# Designing a minibinder against archaeal QueD

The target was an archaeal 6-carboxytetrahydropterin synthase, QueD, or possibly one domain of it. Its binding site spanned strands, loops and helices, mixing histidines, hydrophobic residues and charged side chains. Everything said here about binding, structures and outcomes alike, came from computational prediction rather than measurement.

Target sequence: MRIGKSIMMSCAHFLRGYKGKCANVHGHTYKIEVMLDGEVKDGFVMDFYDLKEIMEQEIFTPYDHKLLNEIAPFDKINPTAENIASEFARRVKLKTKIDTTVRVYESPTTWAEARAE

Starting binder, 94 residues: GEKEFSIDEKSFEKLENEFEEYIKKLGLDPNGKEYKEYKKRFDKYYNFLKKIYKLAKSEDEDKSPFSNEVVEFFYKDLKKFLEEIKRRQEELNQ

The binder met the target through helix 2, helix 3 and the loop between them. Each round applied script-chosen substitutions to the incumbent, the best binder so far.

## Round 1: F66Y and F74I

Binder Phe66, in the loop, touched target Val25, while Phe74 in helix 3 lay against target Ser10, Cys11, Ala12, Gly27 and His65. The pair was predicted to weaken binding severely, and no reliable complex emerged. Branched isoleucine may have fitted poorly where a flat ring had been, but neither substitution was isolated here.

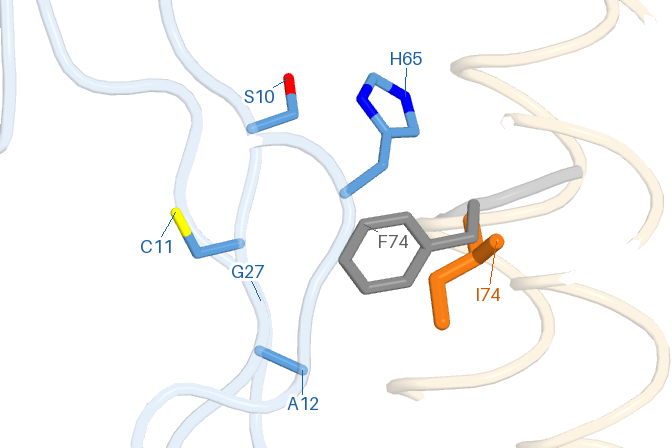
F74I beside target Ser10, Cys11, Ala12, Gly27 and His65, with the old side chain gray, the new one orange and target residues blue. Dashes in these pictures mark polar contacts in a single prediction; the text counts only contacts that most of the models share.

## Round 2: K44Y and V70Y

Binder Lys44 in helix 2 hydrogen-bonded to the target backbone at Thr61 and Asp64, and Val70 in helix 3 contacted target Val25 and His26. Predicted binding was greatly reduced. The binder could not be placed confidently, so lost hydrogen bonds and crowding by tyrosine were only possible explanations.

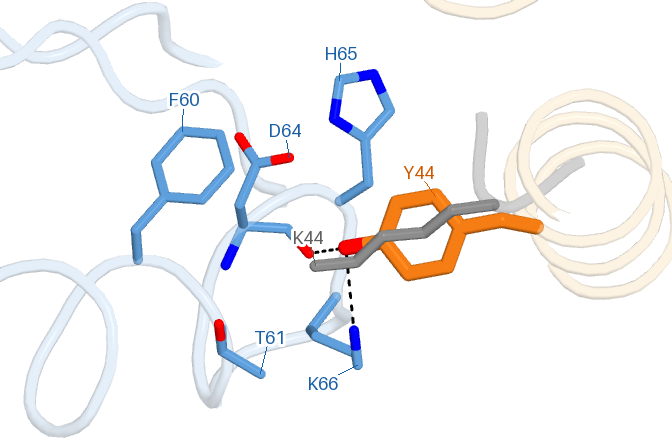
K44Y with target Thr61, Asp64 and His65.

## Round 3: F73Y

Binder Phe73 in helix 3 rested on target Gly27 and His28. The predicted effect of adding a hydroxyl was negative. Tyrosine kept those contacts and hydrogen-bonded to target Thr29, but binder Lys44, Tyr45 and Asp77 lost hydrogen bonds to target Thr61, Asp64 and Ser10, respectively. Accommodating the larger side chain may have shifted the interface.

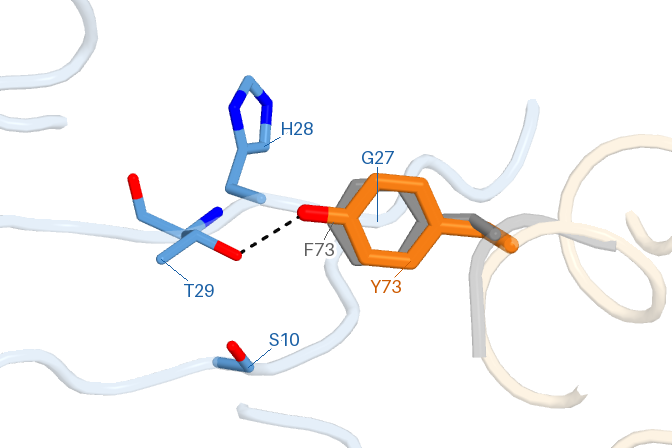
F73Y near target Gly27, His28 and Thr29.

## Round 4: F73W

The same binder ring, over target Gly27 and His28, became tryptophan. This was predicted to impair binding. Trp73 retained both contacts and also reached target Ser10, so the contacts did not explain the decline. Together with round 3, it suggested that this position suited nothing larger than phenylalanine.

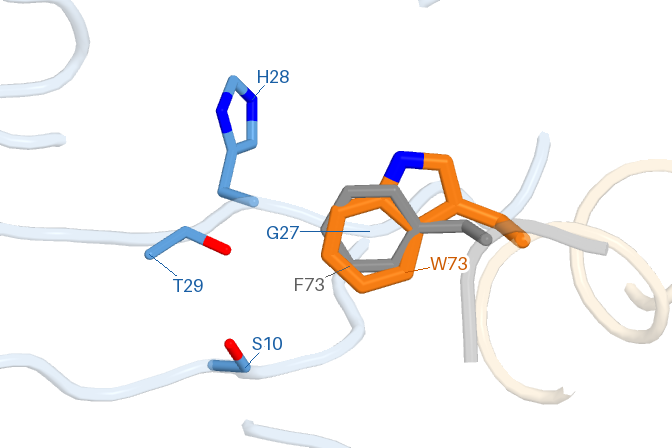
F73W near target Ser10, Gly27 and His28.

## Round 5: F48P and D77N

Binder Phe48 in helix 2 nestled against target Ala12, His65, Lys66 and Leu67, while Asp77 in helix 3 hydrogen-bonded to target Ser10 and His65. The predicted effect was strongly negative, leaving no dependable binding geometry. Proline removed the ring and probably disturbed the helix, although losing the aspartate's charge could also have mattered.

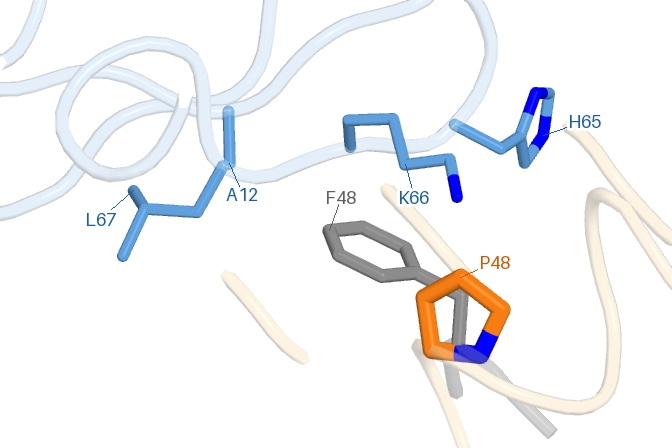
F48P laid onto the earlier design's pose, with target Ala12, His65, Lys66 and Leu67.

## Round 6: P65V

Pro65 in the binder loop touched target Val25 and shared a backbone hydrogen bond with it. With valine, predicted binding was essentially unchanged, and the incumbent stayed. Both interactions survived, plausibly because neither required proline's ring, though helix 2 lost hydrogen bonds to target Thr61 and Asp64.

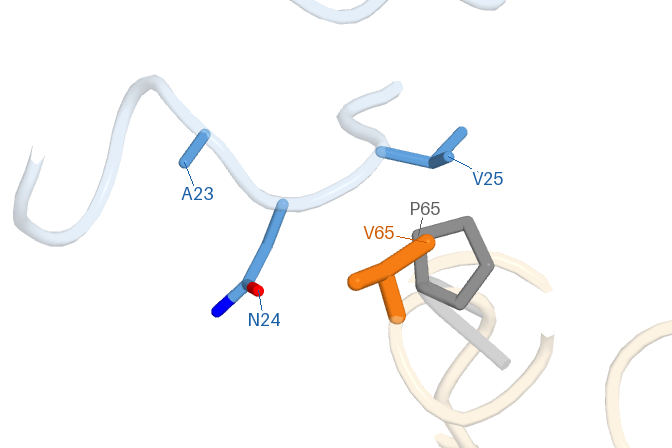
P65V alongside target Ala23, Asn24 and Val25.

## Round 7: V70T

Binder Val70, against target Val25 and His26, became the similarly shaped but polar threonine. The substitution was predicted to weaken binding. Thr70 traded that packing for a hydrogen bond to the backbone of target Val25, and binder Lys44 and Tyr45 lost hydrogen bonds. Nonpolar contact seemed to be worth more here than the new bond.

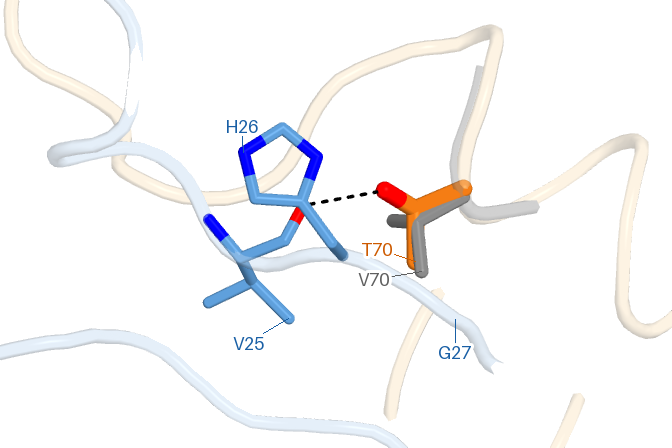
V70T with target Val25, His26 and Gly27.

## Round 8: F48Q and P65W

Binder Phe48 had covered target Ala12, His65, Lys66 and Leu67, and Pro65 had met target Val25. Replacing both was predicted to impair binding drastically, and the modelled placement was too uncertain to interpret. As in round 5, losing the Phe48 ring was a plausible cause, but the bulky tryptophan could have contributed.

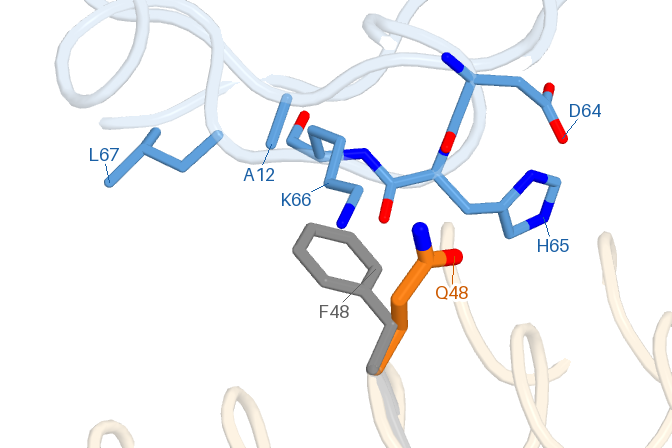
F48Q laid onto the earlier design's pose, near target Ala12, His65 and Leu67.

## Round 9: Y45R

Binder Tyr45 in helix 2 hydrogen-bonded to target Asp64 and leaned on target His65. Arginine was predicted to strengthen binding, and this variant became the incumbent.

Arg45 kept the His65 contact but not the hydrogen bond. Neighbouring binder Lys44 gave up its bonds to the target backbone and gained contact with target His65. Extra positive charge near target Asp64 may have helped, but Arg45 formed no steady salt bridge, so the contacts left the gain unexplained.

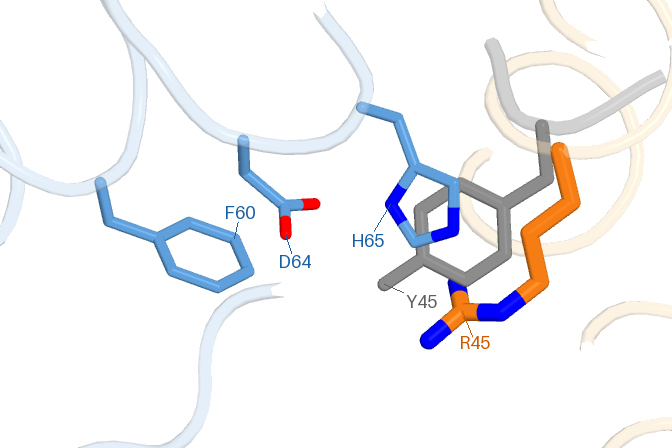
Y45R beside target Phe60, Asp64 and His65.

## Round 10: E69D and F73Y

In the Y45R incumbent, Glu69 of helix 3 had no lasting target contact, and Phe73 still lay on target Gly27 and His28. Predicted binding was reduced. Tyr73 again hydrogen-bonded to target Thr29 while binder Asp77 lost its bond to target Ser10, and Asp69 remained unengaged. The resemblance to round 3 pointed to the tyrosine.

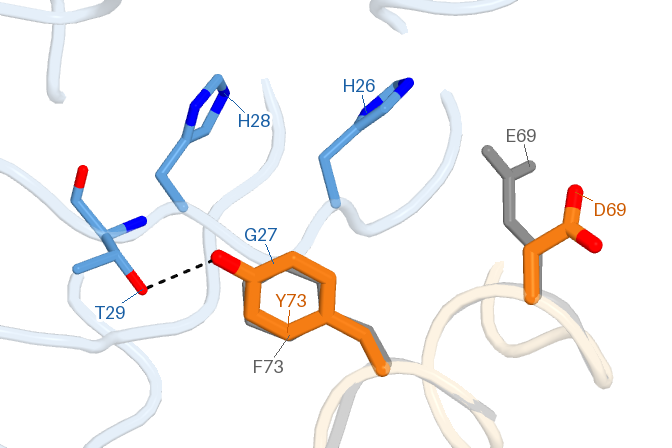
F73Y and E69D with target His26, Gly27, His28 and Thr29.

## Round 11: K44R and P65I

Binder Lys44 now lay against target Asp64 and His65, forming a salt bridge with the aspartate, while Pro65 still held target Val25. The substitutions were predicted to improve binding, and both were carried forward with Y45R.

Arg44 preserved the lysine's interactions, despite approaching the positive charge of target Lys66. Ile65 kept the packing and backbone bond with target Val25 and also reached target Phe14. That broader hydrophobic contact was a plausible benefit, but neither substitution was tested alone.

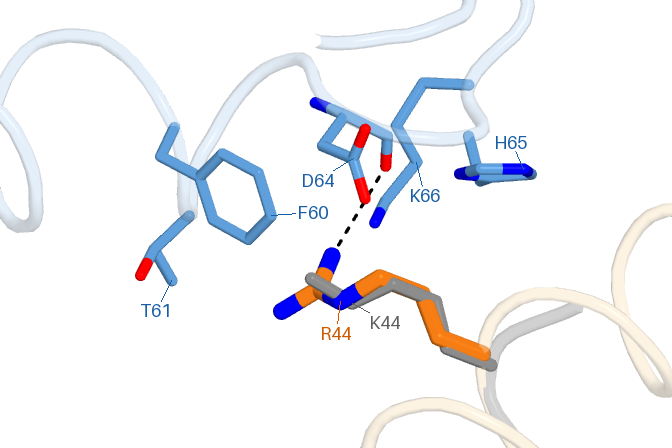
K44R among target Asp64, His65 and Lys66.

## Round 12: E37Y and F66Y

Binder Glu37 in helix 2 made no persistent contact, whereas Phe66 now touched target Val25 and Leu67. The predicted effect was neutral, and neither substitution was kept. Tyr37 found no partner, and Tyr66 retained only Val25. New salt bridges from binder Lys40 and Arg41 to target Glu56 may have offset lost packing. Tolerance of F66Y here made F74I the likelier culprit in round 1.

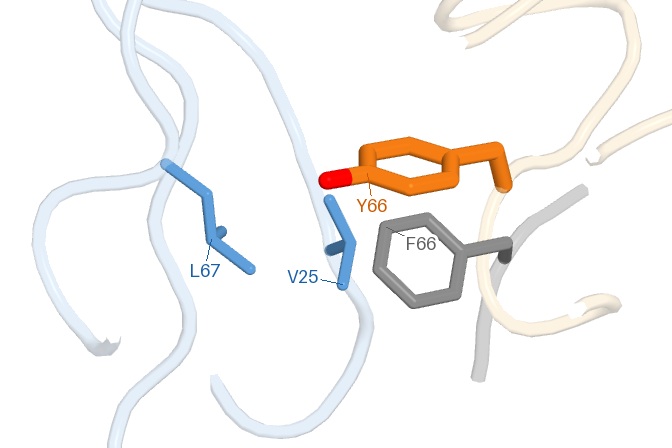
F66Y next to target Val25 and Leu67.

## Round 13: L55N

Binder Leu55 in helix 2 had no steady contact with the target. Asparagine there was predicted to weaken binding. It made no contact either, but binder Ile65 lost its contact with target Phe14 and its backbone bond to target Val25, which binder Val70 also stopped touching. The leucine may have supported the binding loop through hydrophobic packing within the binder.

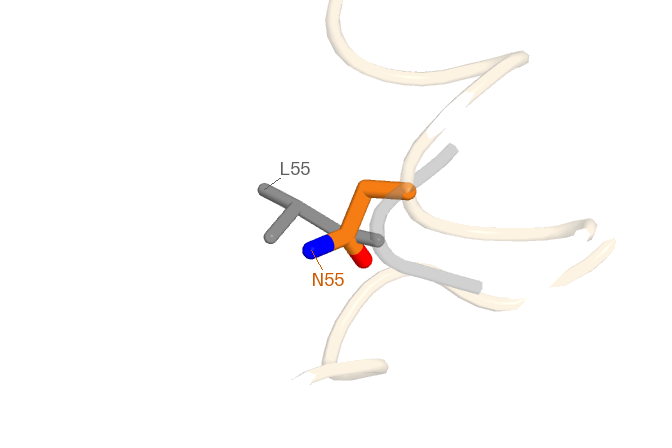
L55N, with no target residue close enough to draw.

## Round 14: K40R

Binder Lys40 in helix 2 only grazed target Glu56. Arginine left predicted binding about the same and was not retained. It formed a salt bridge with Glu56, and binder Arg44 gained a hydrogen bond to the backbone of target Thr61. Competition from water may have limited the value of these polar contacts.

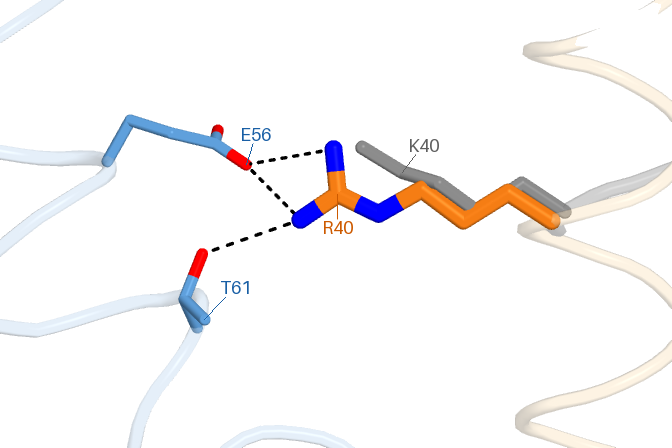
K40R near target Glu56 and Thr61.

## Round 15: E4D

Glu4, in a loop near the binder's N-terminus, did not engage the target. Predicted binding was effectively unchanged, so the incumbent stood. Aspartate kept the charge and likewise made no contact, which probably explained the indifference.

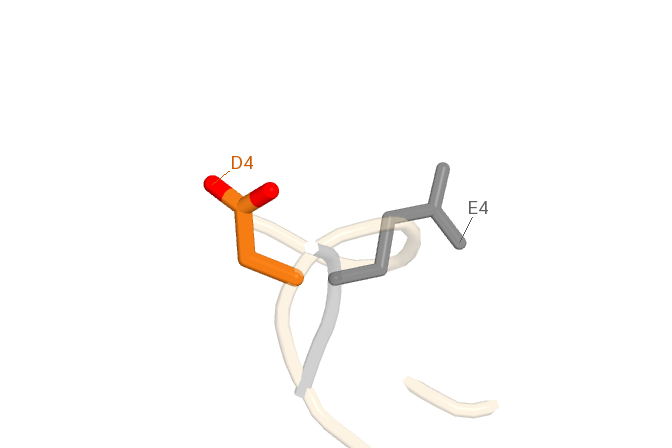
E4D, with no target residue within drawing range.

## Round 16: E37Y and E59P

Neither binder Glu37 nor Glu59, in the connecting loop, had a stable partner on the target. The predicted effect was negligible, and the pair was set aside. Both new residues stayed off the interface, although binder Arg44 gained a hydrogen bond to the backbone of target Thr61.

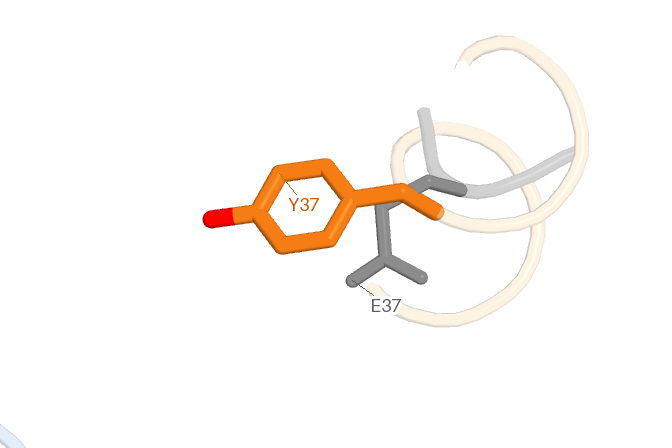
E37Y, with no target residue near enough to show.

## Round 17: E59P

Binder Glu59, which lacked steady target contacts, was replaced on its own. Predicted binding was again about the same, and the incumbent remained. Pro59 made no lasting contact, and the loop apparently tolerated its restricted backbone.

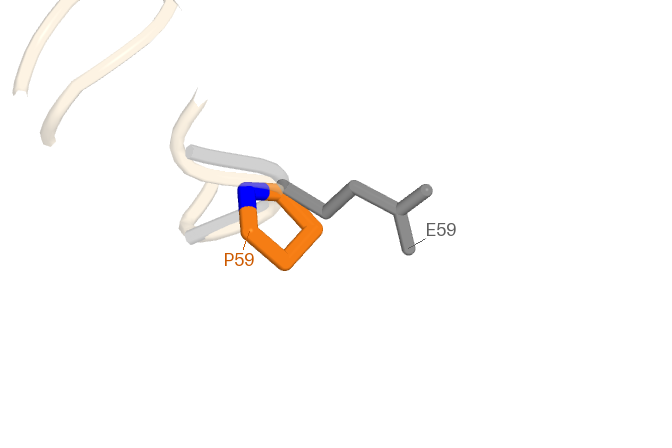
E59P, with no target residue close enough to appear.

## What the predictions favored

The best design was the round 11 variant, carrying K44R, Y45R and P65I. Its predicted binding was greatly improved over the start, and its interface was modelled with confidence.

Final binder: GEKEFSIDEKSFEKLENEFEEYIKKLGLDPNGKEYKEYKKRFDRRYNFLKKIYKLAKSEDEDKSIFSNEVVEFFYKDLKKFLEEIKRRQEELNQ

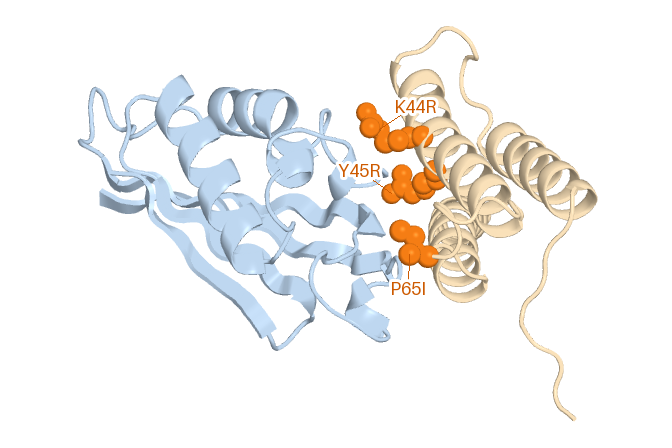
The final complex, with the target pale blue, the binder pale orange and side chains that differ from the start as orange spheres.

On binder helix 2, the predictions favored arginines at 44 and 45 beside target Asp64 and His65. The best design also kept Phe48 against target Ala12 and His65 through Leu67, and Lys51 paired with target Glu70. In the binder loop, hydrophobic Ile65 and Phe66 covered target Phe14, Val25 and Leu67, alongside a backbone hydrogen bond to Val25.

On binder helix 3, the predictions preferred nonpolar valine at 70 and phenylalanine at 73, over target Val25 through His28. Binder Phe74 and Asp77 supplied aromatic packing and hydrogen bonds around target Ser10 and His65, although they, like Phe48, were only replaced in paired substitutions.

The predictions argued against larger rings at binder position 73, polar replacements for Val70 or Leu55, and probably the loss of the rings at 48 and 74. Extra hydrogen bonds or salt bridges did not by themselves ensure better predicted binding.